# Mutating a nanobody against an MSBL1 N-acetyltransferase domain protein

The target is an N-acetyltransferase domain-containing protein from candidate division MSBL1: MANFDPSYVNEIIEIEEEVFQDPWPGSLLRRIGKRNPKGFKVAISENRILGYAVGRVETKNGTSLGHLMDLAVDMEYRRRGVGSALLKEIGDYFEKKEAEGAWLEMRKGHQKARKFYQQNGYEKFDVKEGYYSDGTNAVIMSKELDI

The starting nanobody, our first working design, is: DVQLVESGGGLVQAGGSLRVSCAASGRIPDSGNTGWFRQAPGKEREFVAAIDRLDGSTYYADSVKGRFTISRDSAKNTVYLQMNSLKPEDTAVYYCAASIFYSEDFEDLDDEDFYWGQGTQVTVSS

This is the structural model for those sequences.
């Protein structure tokens, strides 16, 4: 595991475009990596990027929560524990920053992703109607952290 | 790439109304704020209004409360600023801004934490 480095960015963009129907643009990934490198965890093996997770500790009403903003695994390396390892790494980062919990948003109906997060200790917390530009609802999932 | 395109600026008499809009192309992070700053000649850029992309909460500078209304159409990925009861001191270039991170103090984020529009001129004549 490593933090973001500009040398990784082209492979990260390729994975993002491969994994998502509506990917973050490369310019956004570069900005996030520059502005938040310690919250941008990268899984590397044999000089190859296997996946990444982007998270940031955010404070709202005096409560600090880790926000998991993006998580992707190269399709060739799925079902080998890379995703769970990335979740653990970003969760450890949130705990180090003294976040009380972690949360994420995802498209309603994405059953494989929902099951993956549930298996890693996340639970459905809320639904935001019409959240995405195509009218799809967002499921908000959350997890308490051991701090 | 992400682009923010403003429209709806122009010249209006004091007491009049304008509606400016900001359409985003490309994907930005799902959470955060989109809103408006303005800059008059010789003055610092100042916060006007913002709307939370996740929960729809709205925030206004004191100078515009009760006169301006911000809203969002998520289907069109567009944010609107309805400006009523316009005063000559509202004359400025209005910039759309969309944050890449969430912050409770939206106006305290660094410029690098936003995508910015090119601005639209609003001129209020007396």
């Amino acid at each position: 595991m490593a933090n973001f480095d500009p040398s990784y960015v082209n492979e990260i963009i390729e994975i993002e475009e491969e994994v998502f129907q509506d990917p973050w643009p490369g310019s956004l990934l570069r900005r996030i990596g520059k502005r938040n490198p310690k919250g941008f965890k990268v899984a590397i093996s044999e000089n190859r990027i296997l996946g990444y997770a982007v998270g940031r500790v955010e404070t709202k009403n005096g409560t600090s929560l880790g926000h998991l903003m993006d998580l992707a695994v190269d399709m060739e390396y799925r079902r080998r524990g890379v995703g769970s390892a990335l979740l653990k790494e970003i969760g450890d980062y949130f705990e180090k920053k003294e976040a009380e919990g972690a949360w994420l948003e995802m498209r309603k109906g994405h059953q494989k992703a929902r099951k993956f997060y549930q298996q890693n200790g996340y639970e459905k917390f809320d639904v935001k109607e019409g959240y995405y530009s195509d009218g799809t609802n967002a499921v908000i999932m959350s997890k308490e952290l051991d701090i | 790439d992400v682009q923010l395109v403003e429209s709806g600026g122009g010249l209006v008499q004091a007491g009049g109304s304008l509606r400016v809009s900001c359409a985003a192309s490309g994907r930005i992070p799902d959470s955060g704020n989109t809103g408006w700053f303005r800059q008059a000649p010789g003055k610092e850029r100042e916060f006007v209004a913002a709307i939370d992309r996740l929960d729809g909460s709205t925030y206004y500078a004191d100078s515009v409360k009760g006169r301006f209304t911000i809203s969002r159409d998520s289907a069109k990925n567009t944010v609107y600023l309805q400006m009523n009861s316009l005063k000559p001191e509202d004359t400025a270039v209005y910039y759309c801004a969309a944050s890449i991170f969430y912050s409770e103090d939206f106006e305290d984020l660094d410029d690098e934490d936003f995508y910015w529009g090119q601005g639209t001129q609003v001129t209020v004549s007396s």

The target's site combines hydrophobic side chains (W24, L28, I32, M69, W103, Y131) with basic R31, R35, R56 and K60 and acidic E58 and E105. All three binder CDRs touch it. Numbering is sequential along each chain. None of these binders has been made or assayed; structures and outcomes alike are computed.

## I28R/L54G

Binder I28 in CDR1 grazes target W24 and L28, while L54 in CDR2 rests against target W103 and Y131. Would you expect a stronger or weaker binder?

Far weaker, by prediction. Arginine remains peripheral, and glycine only brushes target K128. Losing the aromatic contacts probably hurts, though the arginine may contribute.

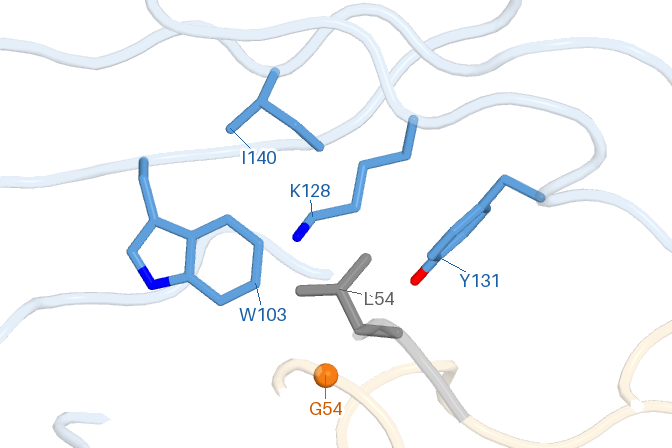
L54G beside target W103, K128 and Y131, with the old side chain gray, the new orange and the target blue. Dashes in these pictures mark polar contacts in a single prediction; the description keeps to bonds found in a majority of the models.

## R27Y/L54M/Y102G/F114Y

Binder R27 in CDR1 touches target D22 and W24, and L54 meets target W103 and Y131. In CDR3, the Y102 and F114 backbones hydrogen-bond to target R56 and R31, respectively. True or false: this mutant binds less tightly than the working design.

True; predicted binding falls sharply. No reliable binding arrangement emerges, so contacts cannot apportion the blame.

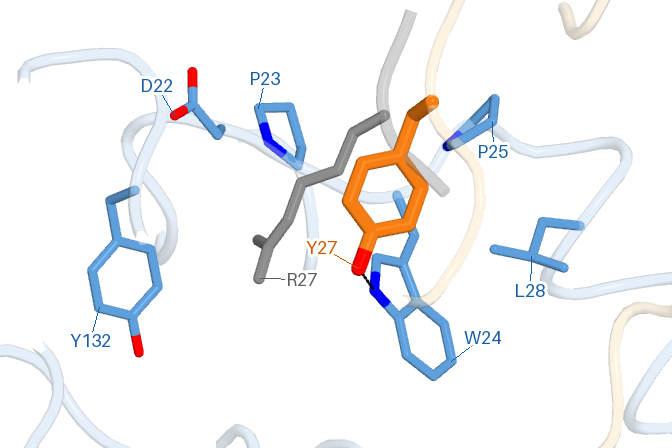
R27Y near target D22, W24 and Y132.

## I28L/S57D/D105N

Binder I28 skims target W24 and L28; S57 in CDR2 and D105 in CDR3 have no lasting contacts. Do these mutations impair binding?

No, predicted binding improves, and this becomes the working design. D57 forms a salt bridge with target K60. That charge pairing plausibly helps, although it is not tested alone.

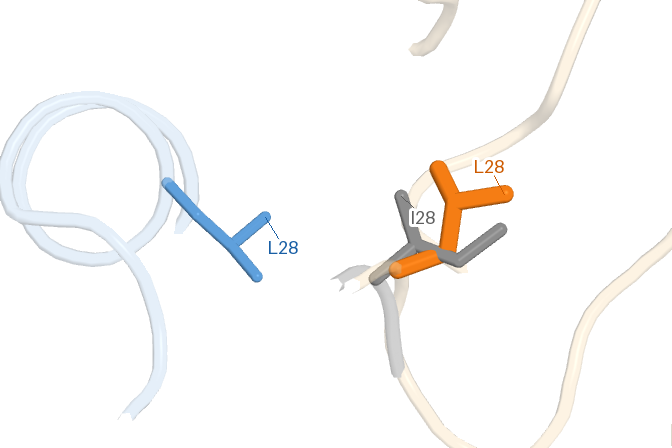
Binder I28L beside target L28.

## S31N/F114Y

Binder S31 in CDR1 hydrogen-bonds to target H67, and the F114 backbone to target R31. Is the result stronger or weaker?

Neither; predicted binding is comparable, and the working design stays. N31 adds a hydrogen bond to target E58 and lies against H67 and W103, while Y114 keeps the backbone bond. Losses elsewhere, including binder D57's salt bridge, may offset the gains.

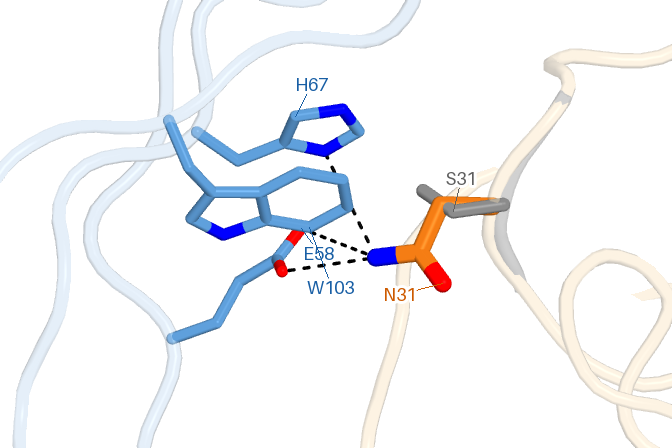
S31N among target E58, H67 and W103.

## L54S/I100V

Binder L54 contacts target W103, Y131 and I140; I100 in CDR3 contacts target L28, R31 and I32. True or false: these smaller residues loosen binding.

False; computed binding is roughly equal, and neither is kept. V100 retains isoleucine's partners, and S54 still touches target Y131, which may be enough.

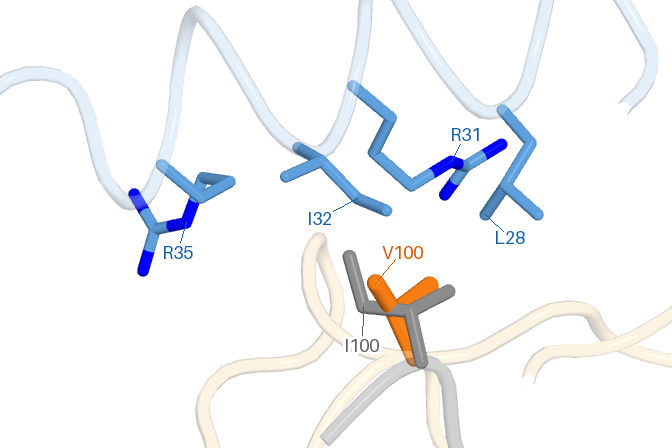
I100V with target L28, R31, I32 and R35.

## N33P/E112P

Binder N33 in CDR1 has no stable target partner, while E112 in CDR3 forms salt bridges with target K34 and R35. Do the prolines impair binding?

No, modelled binding improves, and both are carried forward. P112 gives up the bridges but still leans on target R35, and P33 makes no lasting contact. Proline restricts the backbone, so the loops may be better preorganized; binder P29 also regains contact with target W24 and M69.

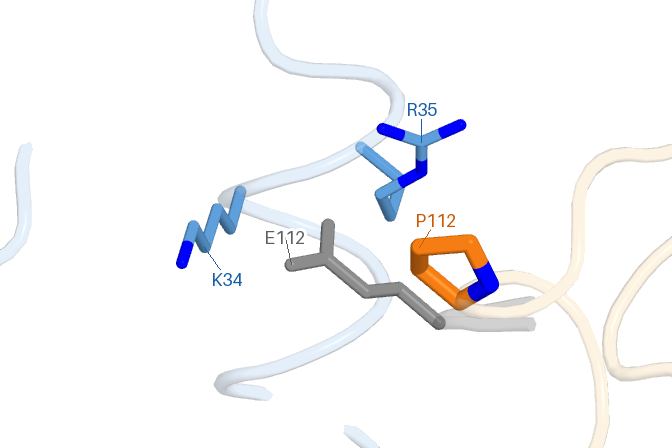
E112P beside target K34 and R35.

## S31N/D111E

Binder S31 now only grazes target H67 and W103, and D111 in CDR3 has no steady partner. Would you call this mutant stronger or weaker?

Weaker, in the prediction. N31 hydrogen-bonds to target E58 and H67, and E111 stays unengaged. Binder D30 loses a hydrogen bond to target Y131 and binder L54 loses some packing, perhaps outweighing the new bonds.

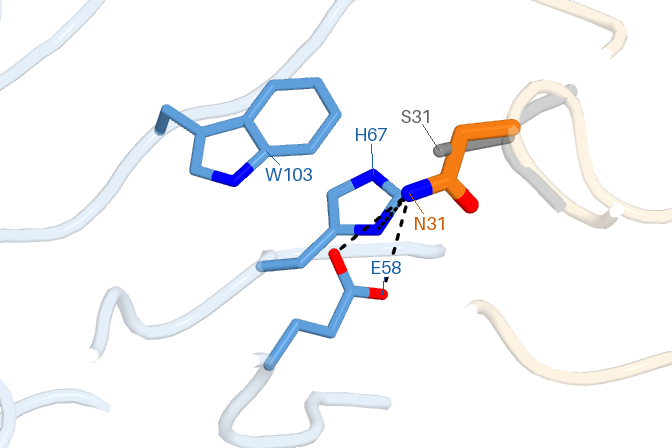
S31N facing target E58, H67 and W103.

## L54F/F114Y

Binder L54 sits against target W103, E105, K128 and Y131, and the F114 backbone bonds to target R31. True or false: this pair binds less tightly.

True, as modelled. F54 trades target E105 for I140, Y114 keeps its bond, and binder D110 loses a salt bridge to target R35. The ring may fit less comfortably than leucine, but its effect is not isolated.

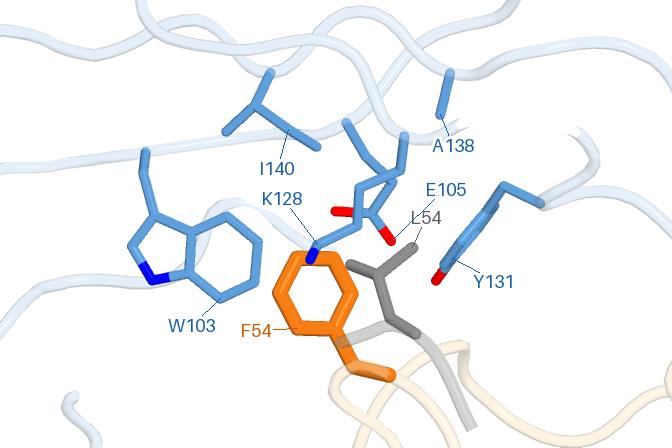
L54F among target W103, E105, K128, Y131 and I140.

## S31F/Y115R

Binder S31 lightly touches target H67 and W103, while Y115 in CDR3 lies against target L28 and R31. Does this pair impair binding?

Yes, predicted binding is badly impaired, with no dependable complex. Phenylalanine might crowd its site, or arginine might be repelled by target R31.

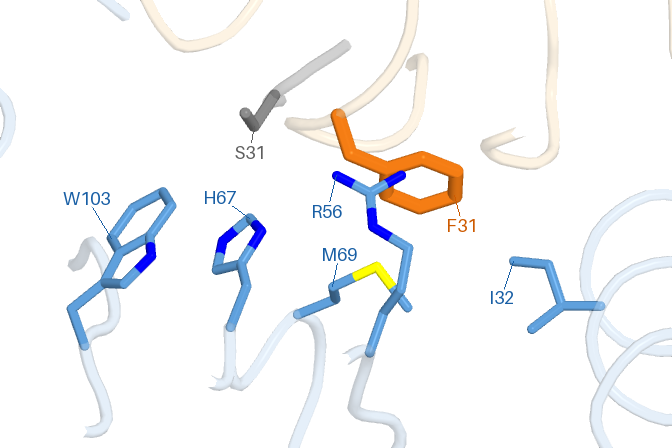
S31F near target H67, M69 and W103.

## S31E/I100S/Y102F/D113F

Binder S31 borders target H67, and I100 contacts target L28, R31 and I32. Binder Y102 lies along target E58 and K60, and D113 in CDR3 pairs with target R35. Stronger or weaker?

Much weaker, by computation, and without a trustworthy placement. Possible causes include lost hydrophobic packing, a lost salt bridge and a new negative charge near target E58.

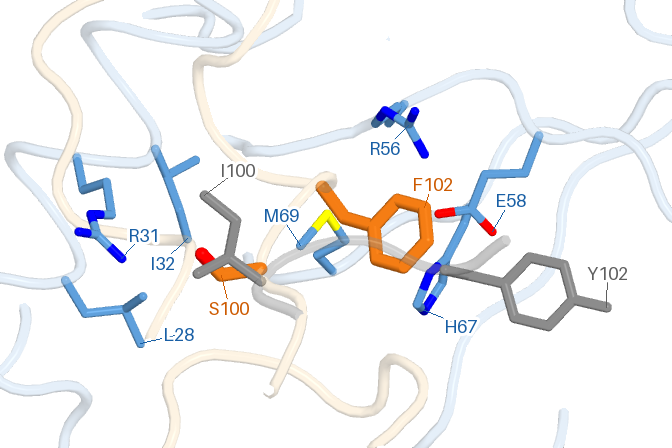
Y102F and I100S, overlaid on the earlier design's pose, with target L28, R31, R56 and E58.

## S31N/D52I/L109S/F114Y

Binder S31 skims target H67 and W103, and D52 in CDR2 has no stable contact. In CDR3, L109 brushes target R56 and F114 bonds to target R31. True or false: this mutant binds less tightly.

False; it is predicted to bind more tightly and becomes the working design. N31 hydrogen-bonds to target E58 and meets W103, Y114 keeps the backbone bond, and I52 and S109 remain unengaged. Since S31N/F114Y makes little difference earlier, indirect effects of I52 or S109, or the changed background, may matter.

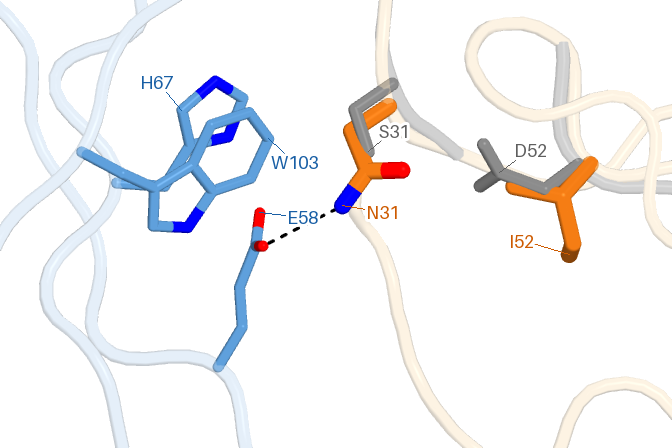
S31N and D52I with target E58, H67 and W103.

## N31S/N105E/S109L

Binder N31 engages target E58 and W103, whereas binder N105 and S109 have no regular partners. Do these mutations impair binding?

Yes, predicted binding drops. Yet S31 keeps those contacts and adds a bond to target H67, while the other new residues stay unengaged. The contacts do not explain this result.

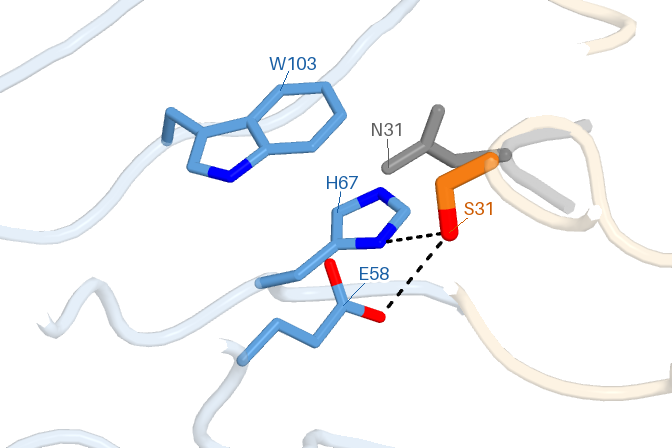
N31S beside target E58, H67 and W103.

## P29D/D30P/I100P

In CDR1, binder P29 nestles against target W24, L28 and M69, and D30 hydrogen-bonds to target Y131. Binder I100 touches target L28 and R31. Would binding be stronger or weaker?

Far weaker, the prediction says. D29 keeps only M69 of those partners and approaches target E58 and E105, probably causing repulsion. P30 loses the hydrogen bond, and P100 loses target R31.

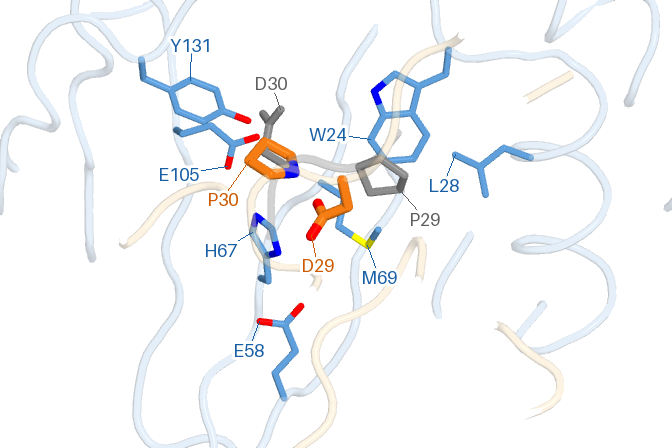
P29D and D30P with target W24, E58, M69, E105 and Y131.

## Y102L/D113G

Binder Y102 bonds through its backbone to target R56 and rests on E58 and K60; D113 forms a salt bridge with target R35. True or false: this pair loosens binding.

True, and the predicted loss is large. Both replacements make only glancing contact, suggesting that the tyrosine's interactions, the charge pair or both help anchor CDR3.

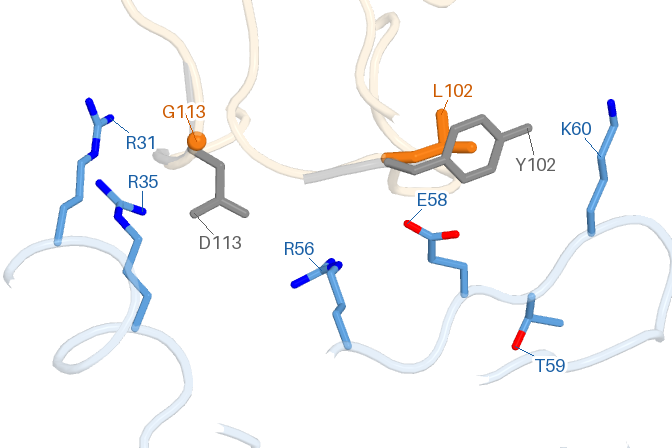
Y102L and D113G near target R35, R56, E58 and K60.

## R27Y/L54I/D55I

Binder R27 hydrogen-bonds to the backbone of target D22, L54 covers the patch around target W103, and D55 in CDR2 pairs with target K60. Does this combination impair binding?

Yes, severely in the model, leaving no credible arrangement. Isoleucine cannot form D55's salt bridge, and both mutants containing R27Y fare badly, though neither isolates it.

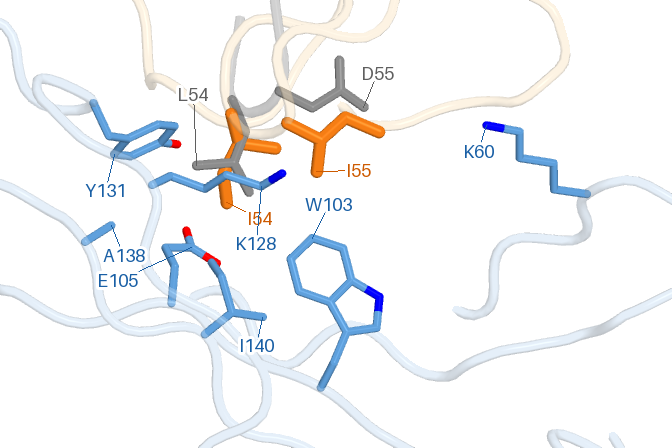
L54I and D55I with target K60, W103 and Y131.

## F101Q/Y114W/Y115F

In CDR3, binder F101 sits among target I32, R35, N36, R56 and M69. Y114 bonds to target R31, and Y115 touches target L28 and R31. Do you expect stronger or weaker binding?

Predicted binding is far weaker. Q101 contacts only target R56, with a hydrogen bond, and W114 loses the backbone bond, while F115 keeps its partners. Removing the ring at 101 is a likely contributor.

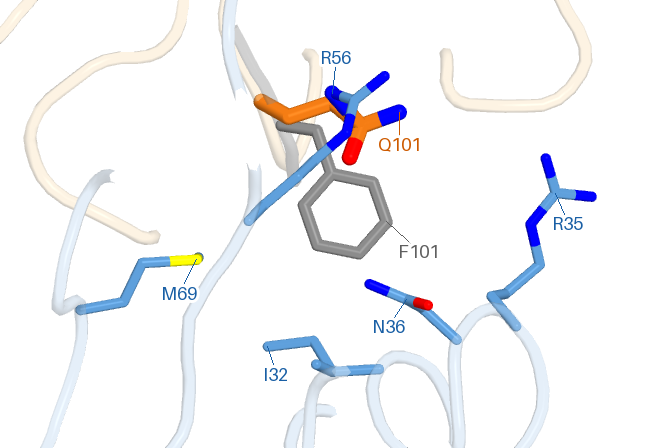
F101Q among target I32, R35, N36, R56 and M69.

## The resulting design and the target's preferences

The best design carries I28L/S31N/N33P/D52I/S57D/D105N/L109S/E112P/F114Y and is predicted to bind far better than the start: DVQLVESGGGLVQAGGSLRVSCAASGRLPDNGPTGWFRQAPGKEREFVAAIIRLDGDTYYADSVKGRFTISRDSAKNTVYLQMNSLKPEDTAVYYCAASIFYSENFEDSDDPDYYWGQGTQVTVSS

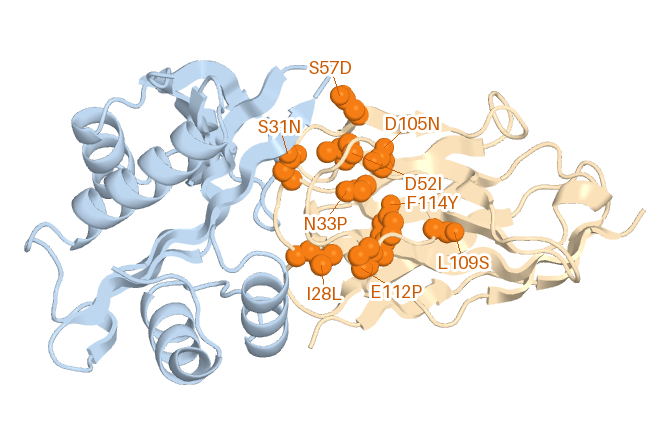
The whole final complex, with the target pale blue, the binder pale orange and side chains that differ from the start as orange spheres.

Because the mutations come in groups, individual preferences are inferences. The predictions favor hydrophobic packing from binder P29 around target W24 and M69, aromatic F101 near target I32, and aliphatic I100 and aromatic Y115 against target L28. Binder L54 suits target W103 and Y131, although L54S/I100V is tolerated.

Around this packing, they favor binder R27 at target D22, a small polar residue at 31 and tyrosine at 102 near target E58, acidic D55 and D57 facing target K60, and D113 facing target R35. Prolines suit binder positions 33 and 112, even at the cost of salt bridges.

They disfavor mutants that put glycine at binder position 54, 102 or 113, remove the ring at 101, or place acid near target E58 and E105 or arginine beside target R31.